Nanobody swaps at an acidic surface of an acyl carrier protein

The target was the acyl carrier protein from Pseudorhodoplanes sp.: MALLRIALALLVTCTVARSATSLSVAGCQGAVTGLIADHFDVENPKVVPRANLEKDLGADDLDQVELVLAMEELFKIEIPDDEADRLKTVGDMVAFANRNAKTGCR

The starting binder was this nanobody: EVQLVESGGGLVQAGGSLRLSCAASGSTPFASKLRWYRQAPGKQRELVASIFNGYITYYVDSVKGRFTISRDNAENTLYLQMNSLKPEDTAVYYCWDRKGGGPADDYWGQGTQVTVSS

Predicted complex (target, then binder):
Amino acid sequence: MALLRIALALLVTCTVARSATSLSVAGCQGAVTGLIADHFDVENPKVVPRANLEKDLGADDLDQVELVLAMEELFKIEIPDDEADRLKTVGDMVAFANRNAKTGCR
Amino acid sequence: EVQLVESGGGLVQAGGSLRLSCAASGSTPFASKLRWYRQAPGKQRELVASIFNGYITYYVDSVKGRFTISRDNAENTLYLQMNSLKPEDTAVYYCWDRKGGGPADDYWGQGTQVTVSS
């Protein structure tokens, strides 16, 4: 994912150093699914945890960069390139947000 | 049916500015993500800039700091302000809108020519 790696590295403007596992678990699925549904202009039934971003929602490499940037802005977090490369499904994005958001997804 | 129409291209001297517009025909609002692409003679179409989630922008390095993408939802119009133009920016510029998450839902404009002379 060269485009995702390059864009992620160049566009992160705020670094919030977080070691270890975040225990913020409430509410992130709604925020993440809403962000994704808005990004692809699709109805909620398509944005289920098992949905694959590329295969089911038609994400290209640029969409993946854009979604990562949107998550970083929404949750005020930094997503390293190697972790961003592992976000293949809606559920992967929800799980990442649940682990790493500072105060939950509100 | 949505049709995208670009305008504002033309011939400009290096260092000059142009503002491109892309309008959607009909009353359908633009999707949440919009992009500008360009294609120079003999080259593949390449991304220039994107605007997504209403306000987040992304630019390729070659235009960063010189070009600004924006949208006006009330006028259903996408803009590309191009400043400090270089001969290397010469290309046909296309706006792009994708709805529904698949390639069959892509809407492309017909393009507007930008020519930057030295």

The site was largely helical and strongly acidic. The target's Asp38, Asp41, Asp60, Asp63, Glu66 and Glu73 supplied the charge, while Phe40, Val42, Leu57, Leu62, Val65, Leu69 and Ala70 offered nonpolar surface. Numbering is sequential along each chain and follows no antibody scheme. The structures and binding effects described here, however plausible, are only predictions.

In the starting nanobody, Arg35 of CDR1 formed salt bridges with target Asp60, Asp63 and Glu66 and rested against Leu62. Binder Lys33 paired with target Asp63 and leaned on His39, and binder Ser32 hydrogen-bonded to target Asp38. CDR2 laid Phe52, Tyr55, Ile56 and Tyr58 along the target helix from Leu62 to Glu73. CDR3 held the backbone of target Gly58 through Gly101 and Arg98, and that arginine also reached target Asp63.

The first mutant changed glycine 100 to serine in CDR3, and it came out about level with the start in the prediction. The glycine had only grazed target Phe40, Asp41 and Val42, whereas the serine sat against Asp41 and hydrogen-bonded to its backbone. Binder Asn53 also picked up target His39 and Ala70, while binder Ser32 lost its packing against target Asp38. The new contacts brought no net benefit, so the starting sequence remained the working design.

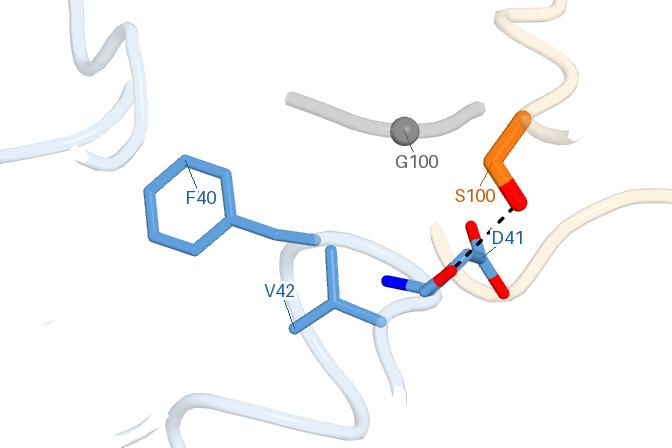
Glycine 100 to serine beside target Phe40, Asp41 and Val42, with the old residue gray, the new one orange and the target's residues blue. Here and below, any dashes link polar atoms that lie close in one sampled model; the text follows the consensus of the predictions, so the two can differ.

The next mutant combined arginine 35 to valine with phenylalanine 52 to isoleucine, and it was predicted to bind far worse. It could not be placed reliably on the target, so there were no new contacts to read. Valine could not replace the arginine's salt bridges, and isoleucine lacked the ring that had lain over target Glu66 and Leu69. Either loss could have mattered, and neither swap was kept.

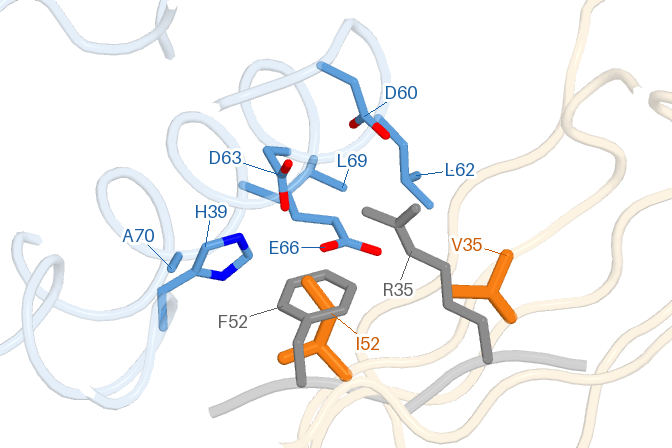
Arginine 35 to valine and phenylalanine 52 to isoleucine, with target Asp60, Leu62, Asp63, Glu66 and Leu69.

Serine 32 to isoleucine with arginine 35 to lysine, both in CDR1, came out far behind in the prediction. Again no trustworthy pose emerged. Isoleucine had no hydroxyl to offer target Asp38, and lysine, although positive, probably could not span a cluster of carboxylates as arginine's broad guanidinium group had. The two effects could not be separated.

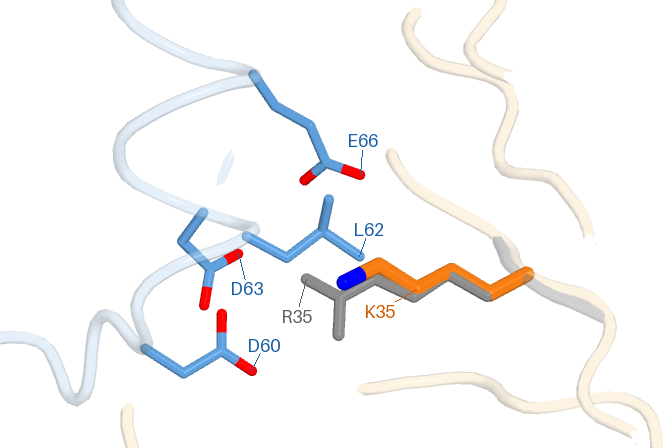
Arginine 35 to lysine, laid onto the earlier design's pose, with target Asp60, Leu62, Asp63 and Glu66.

A mutant carrying asparagine 53 to lysine in CDR2 and glycine 101 to isoleucine in CDR3 was predicted to bind better. The asparagine had hardly reached target Asp38, but the lysine formed a salt bridge with it. The isoleucine exchanged the glycine's backbone hydrogen bond to target Gly58 for packing against Val42 and Leu57. Salt bridges from binder Arg35 to target Glu66 and from binder Arg98 to target Asp63 dropped out. The new charge pair, the nonpolar contact or both presumably outweighed those losses, and this mutant became the working design.

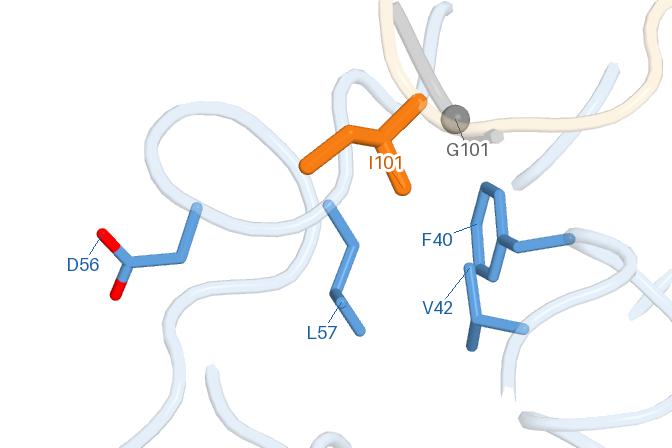
Glycine 101 to isoleucine among target Phe40, Val42, Asp56 and Leu57.

On that background, arginine 35 to isoleucine with isoleucine 56 to phenylalanine was predicted to bind far worse. The complex had no dependable arrangement. The first swap removed the charge facing target Asp60 and Asp63, and the second put a bulky ring where isoleucine had fitted against target Glu66, Leu69 and Ala70. Every mutant lacking Arg35 had fared badly, which suggested an anchoring role, although each had carried a second swap.

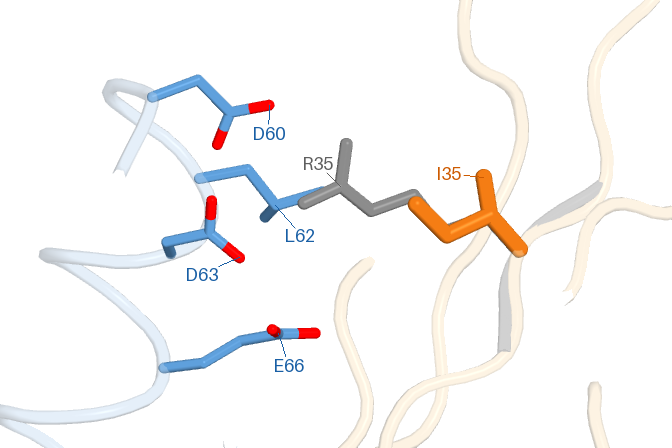
Arginine 35 to isoleucine, superposed on the earlier design's pose, near target Asp60, Leu62, Asp63 and Glu66.

Changing lysine 33 to arginine in CDR1 left predicted binding about the same. The arginine kept the salt bridge to target Asp63 and the contact with His39, adding a hydrogen bond to the His39 backbone and packing against Phe40. Next door, binder Ser32 shifted from the side chain of target Asp38 to its backbone and to Asp41, and binder Tyr55 left target Glu73. Gains and losses seemed to cancel, and the lysine stayed.

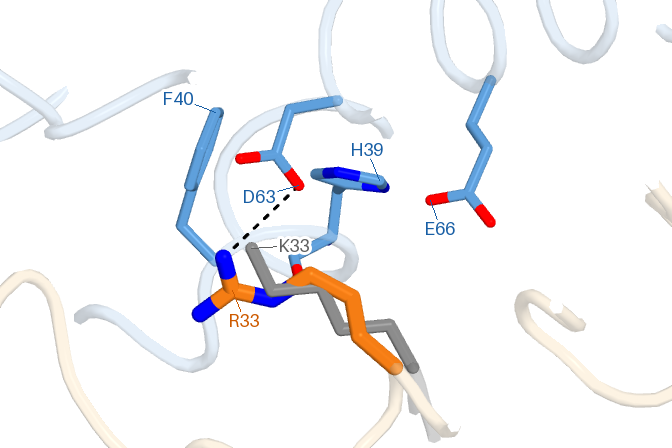
Lysine 33 to arginine with target His39, Phe40, Asp63 and Glu66.

Lysine 99 to histidine, in CDR3, came out ahead in the prediction. Both side chains only brushed target Asp41 in this comparison, so the contacts did not explain the gain. It did show that an acidic target need not favor lysine at every nearby position. His99 was carried forward.

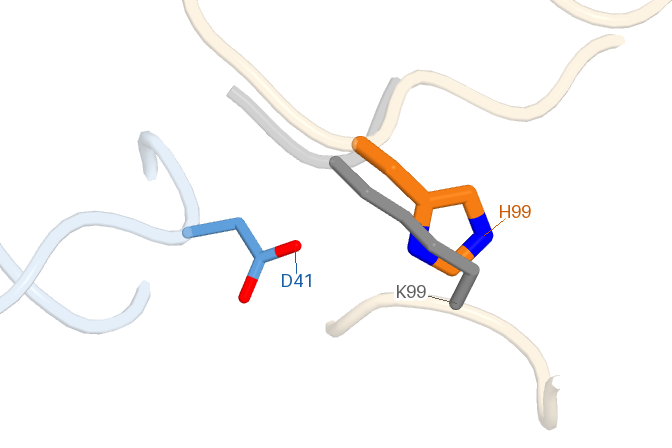
Lysine 99 to histidine next to target Asp41.

Alanine 31 to serine in CDR1, together with arginine 98 to lysine in CDR3, was predicted to bind better. The alanine had faintly touched target Asp41, and the serine made no lasting contact. At position 98, a glancing contact with target Gly58 gave way to an equally light one with Asp41. Binder Ile101 gained packing against target Phe40, so CDR3 may have settled differently, but neither swap could be credited alone. Both entered the working design.

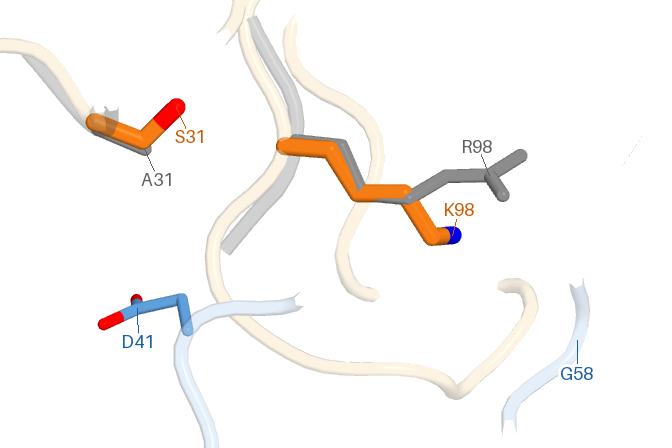
Arginine 98 to lysine and alanine 31 to serine, with target Asp41 and Gly58.

Lysine 33 to arginine then came up again on the updated design, and it was predicted to bind worse. As before, the arginine retained target Asp63 and added contacts with Phe40 and the His39 backbone. This time binder Phe52 lost its contact with target Asp38, though that was not clearly the cause. In neither background had the arginine's extra contacts paid off, and Lys33 was retained.

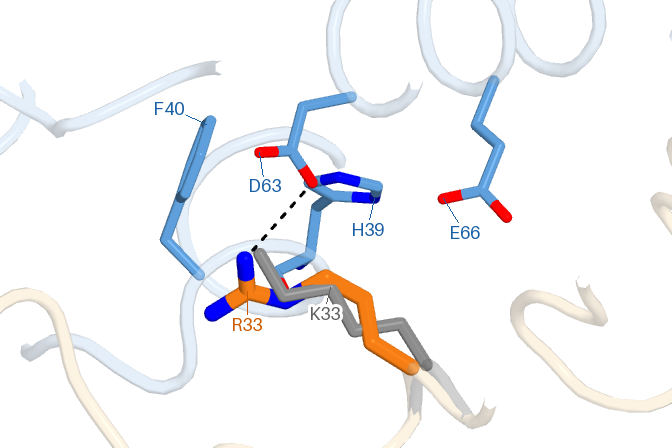
Lysine 33 to arginine, surrounded by target His39, Phe40, Asp63 and Glu66.

The double swap of histidine 99 to proline and isoleucine 101 to proline fell far behind in the prediction. In the working design His99 had by now formed a hydrogen bond to target Asp41, which proline scarcely touched. At position 101, proline kept target Leu57 but exchanged Phe40 for Val42. Besides costing that hydrogen bond, two closely spaced prolines would restrict the backbone and may have distorted CDR3.

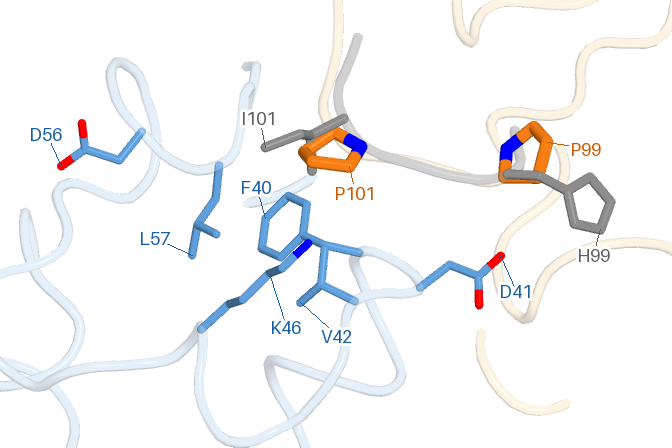
Histidine 99 to proline and isoleucine 101 to proline, near target Phe40, Asp41, Val42 and Leu57.

Isoleucine 101 to tyrosine, on its own, was predicted to bind far worse. The isoleucine had nestled against target Phe40 and Leu57. The tyrosine kept Leu57 but left Phe40 and extended to Val42 and Lys46. This patch apparently suited a compact aliphatic side chain better than a long ring with a polar tip, even though the ring reached farther across the target.

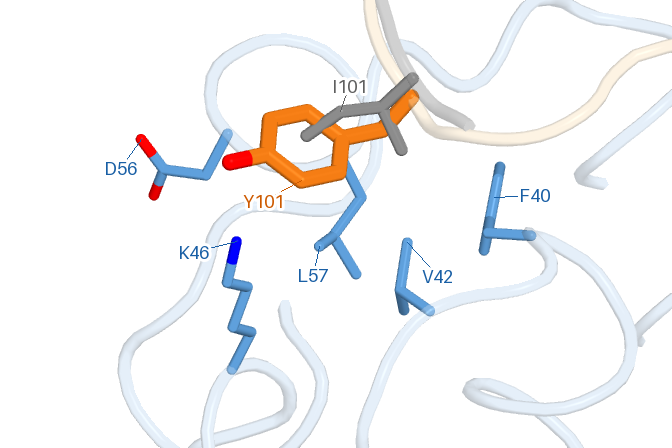
Isoleucine 101 to tyrosine with target Phe40, Val42, Lys46 and Leu57.

With serine 32 to glycine in CDR1, the nanobody came out far behind in the prediction. The serine's hydrogen bond to target Asp38 disappeared, leaving only a faint contact, and binder Phe52 also lost touch with that aspartate. This single swap argued that the small hydroxyl mattered, although glycine might also have loosened the loop.

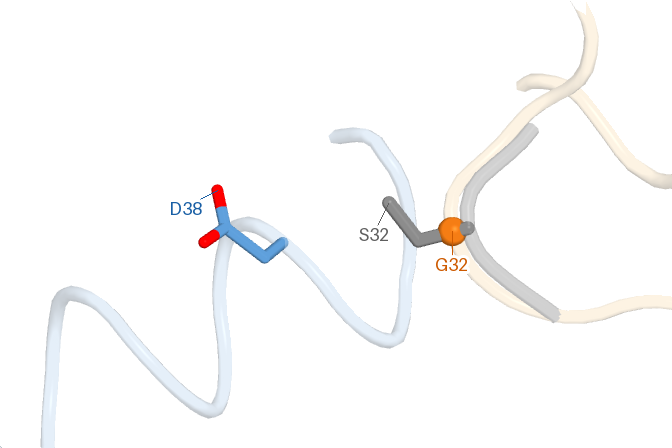
Serine 32 to glycine opposite target Asp38.

Serine 32 to leucine paired with isoleucine 56 to proline was predicted to bind far worse. No convincing placement was found for this mutant. Leucine's side chain could not hydrogen-bond to target Asp38, and proline may have bent CDR2 where isoleucine had covered target Leu69 and Ala70. The working design stayed as it was.

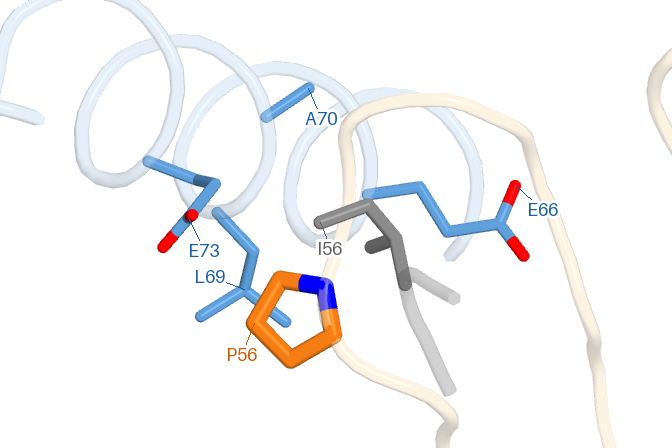
Isoleucine 56 to proline, overlaid on the earlier design's pose, with target Glu66, Leu69, Ala70 and Glu73.

Tyrosine 58 to arginine in CDR2, with aspartate 106 to glutamate in CDR3, came out ahead in the prediction. The arginine lay against target Leu62 and Val65 just as the tyrosine had, and position 106 made no persistent contact in either form. Binder Gly100 gained a backbone-to-backbone hydrogen bond with target Phe40, while binder Ile101 lost its packing there and binder Phe52 left target Asp38. Added positive charge near an acidic surface could have helped, but no new salt bridge appeared and the cause stayed uncertain. Both swaps were carried forward.

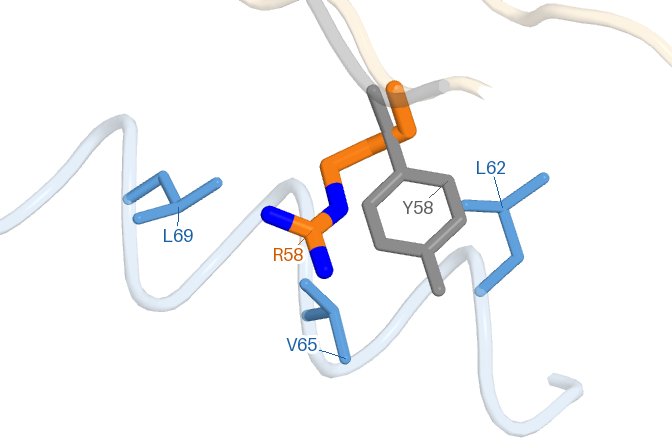
Tyrosine 58 to arginine alongside target Leu62, Val65 and Leu69.

A mutant with isoleucine 56 to leucine and isoleucine 101 to phenylalanine was predicted to bind far worse. The leucine kept target Leu69 and Ala70 but lost Glu66, and the phenylalanine spread beyond target Leu57 onto Phe40, Val42 and Lys46. Elsewhere, the hydrogen bond from binder Ser32 moved to the backbone of target Asp38, and binder Ser50 and Phe52 lost their packing against target Leu62 and Leu35, respectively. The resemblance to the tyrosine mutant cast suspicion on the ring at 101, without clearing the leucine.

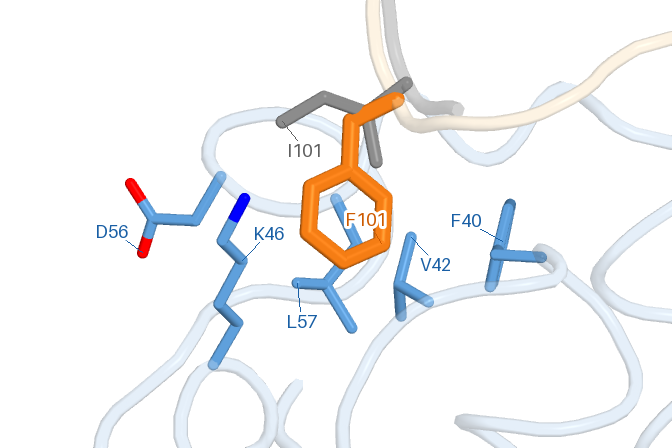
Isoleucine 101 to phenylalanine with target Phe40, Val42, Lys46 and Leu57.

Isoleucine 56 to histidine, in CDR2, came out far behind in the prediction. The histidine stayed on target Leu69 and hydrogen-bonded to Glu73, but gave up Glu66 and Ala70. Binder Lys53 and Tyr55 also made polar contacts with target Glu73. Meanwhile binder Ser32 lost its hydrogen bond to target Asp38, and binder Ser50 lost hold of target Leu62 and Glu66. CDR2 seemed to have been drawn toward Glu73 at the expense of the rest of the interface, and the swap was dropped.

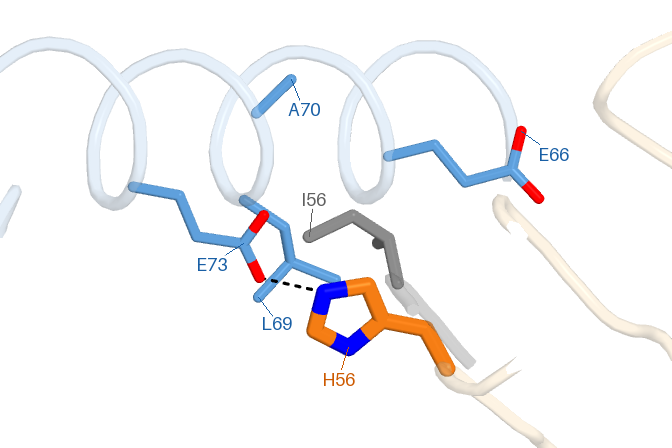
Isoleucine 56 to histidine facing target Glu66, Leu69, Ala70 and Glu73.

The best design overall was therefore the one that had acquired Ser31, Lys53, Arg58, Lys98, His99, Ile101 and Glu106. It was predicted to bind far better than the start, with a confidently modelled interface.

Its sequence was: EVQLVESGGGLVQAGGSLRLSCAASGSTPFSSKLRWYRQAPGKQRELVASIFKGYITRYVDSVKGRFTISRDNAENTLYLQMNSLKPEDTAVYYCWDKHGIGPADEYWGQGTQVTVSS

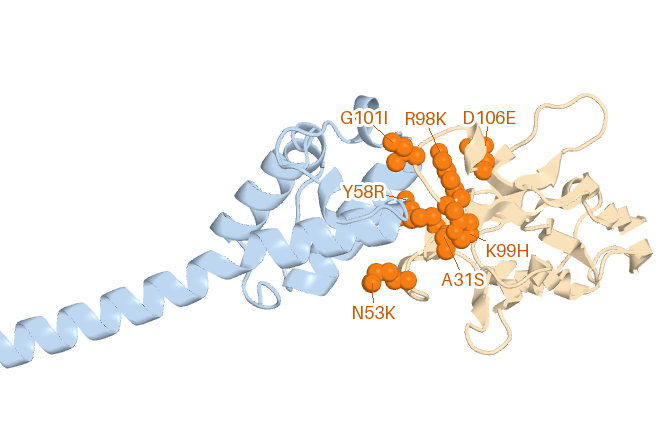
The final complex, with the target pale blue, the binder pale orange and the side chains that differ from the start as orange spheres.

Taken together, the predictions favored a binder that met this target's carboxylates with well-placed positive or hydrogen-bonding side chains. Binder Arg35 faced target Asp60 and Asp63, with binder Lys33 sharing the latter. Binder Ser32 and Lys53 engaged target Asp38, while binder Ser50 and His99 hydrogen-bonded to target Glu66 and Asp41, respectively. The packing came from binder Leu47, Phe52, Tyr55, Ile56 and Arg58 along the target helix, and from a compact, branched Ile101 against target Leu57.

The clearest things to avoid in the predictions were glycine at binder position 32, histidine at 56 and tyrosine at 101, while arginine at 33 was neutral at best. Replacing Arg35, putting a bulky nonpolar residue at 32 or phenylalanine at 101, and adding prolines to the contact loops were also disfavored, though only within double swaps. Extra contacts alone were a poor guide to predicted binding, especially when they displaced those already in place.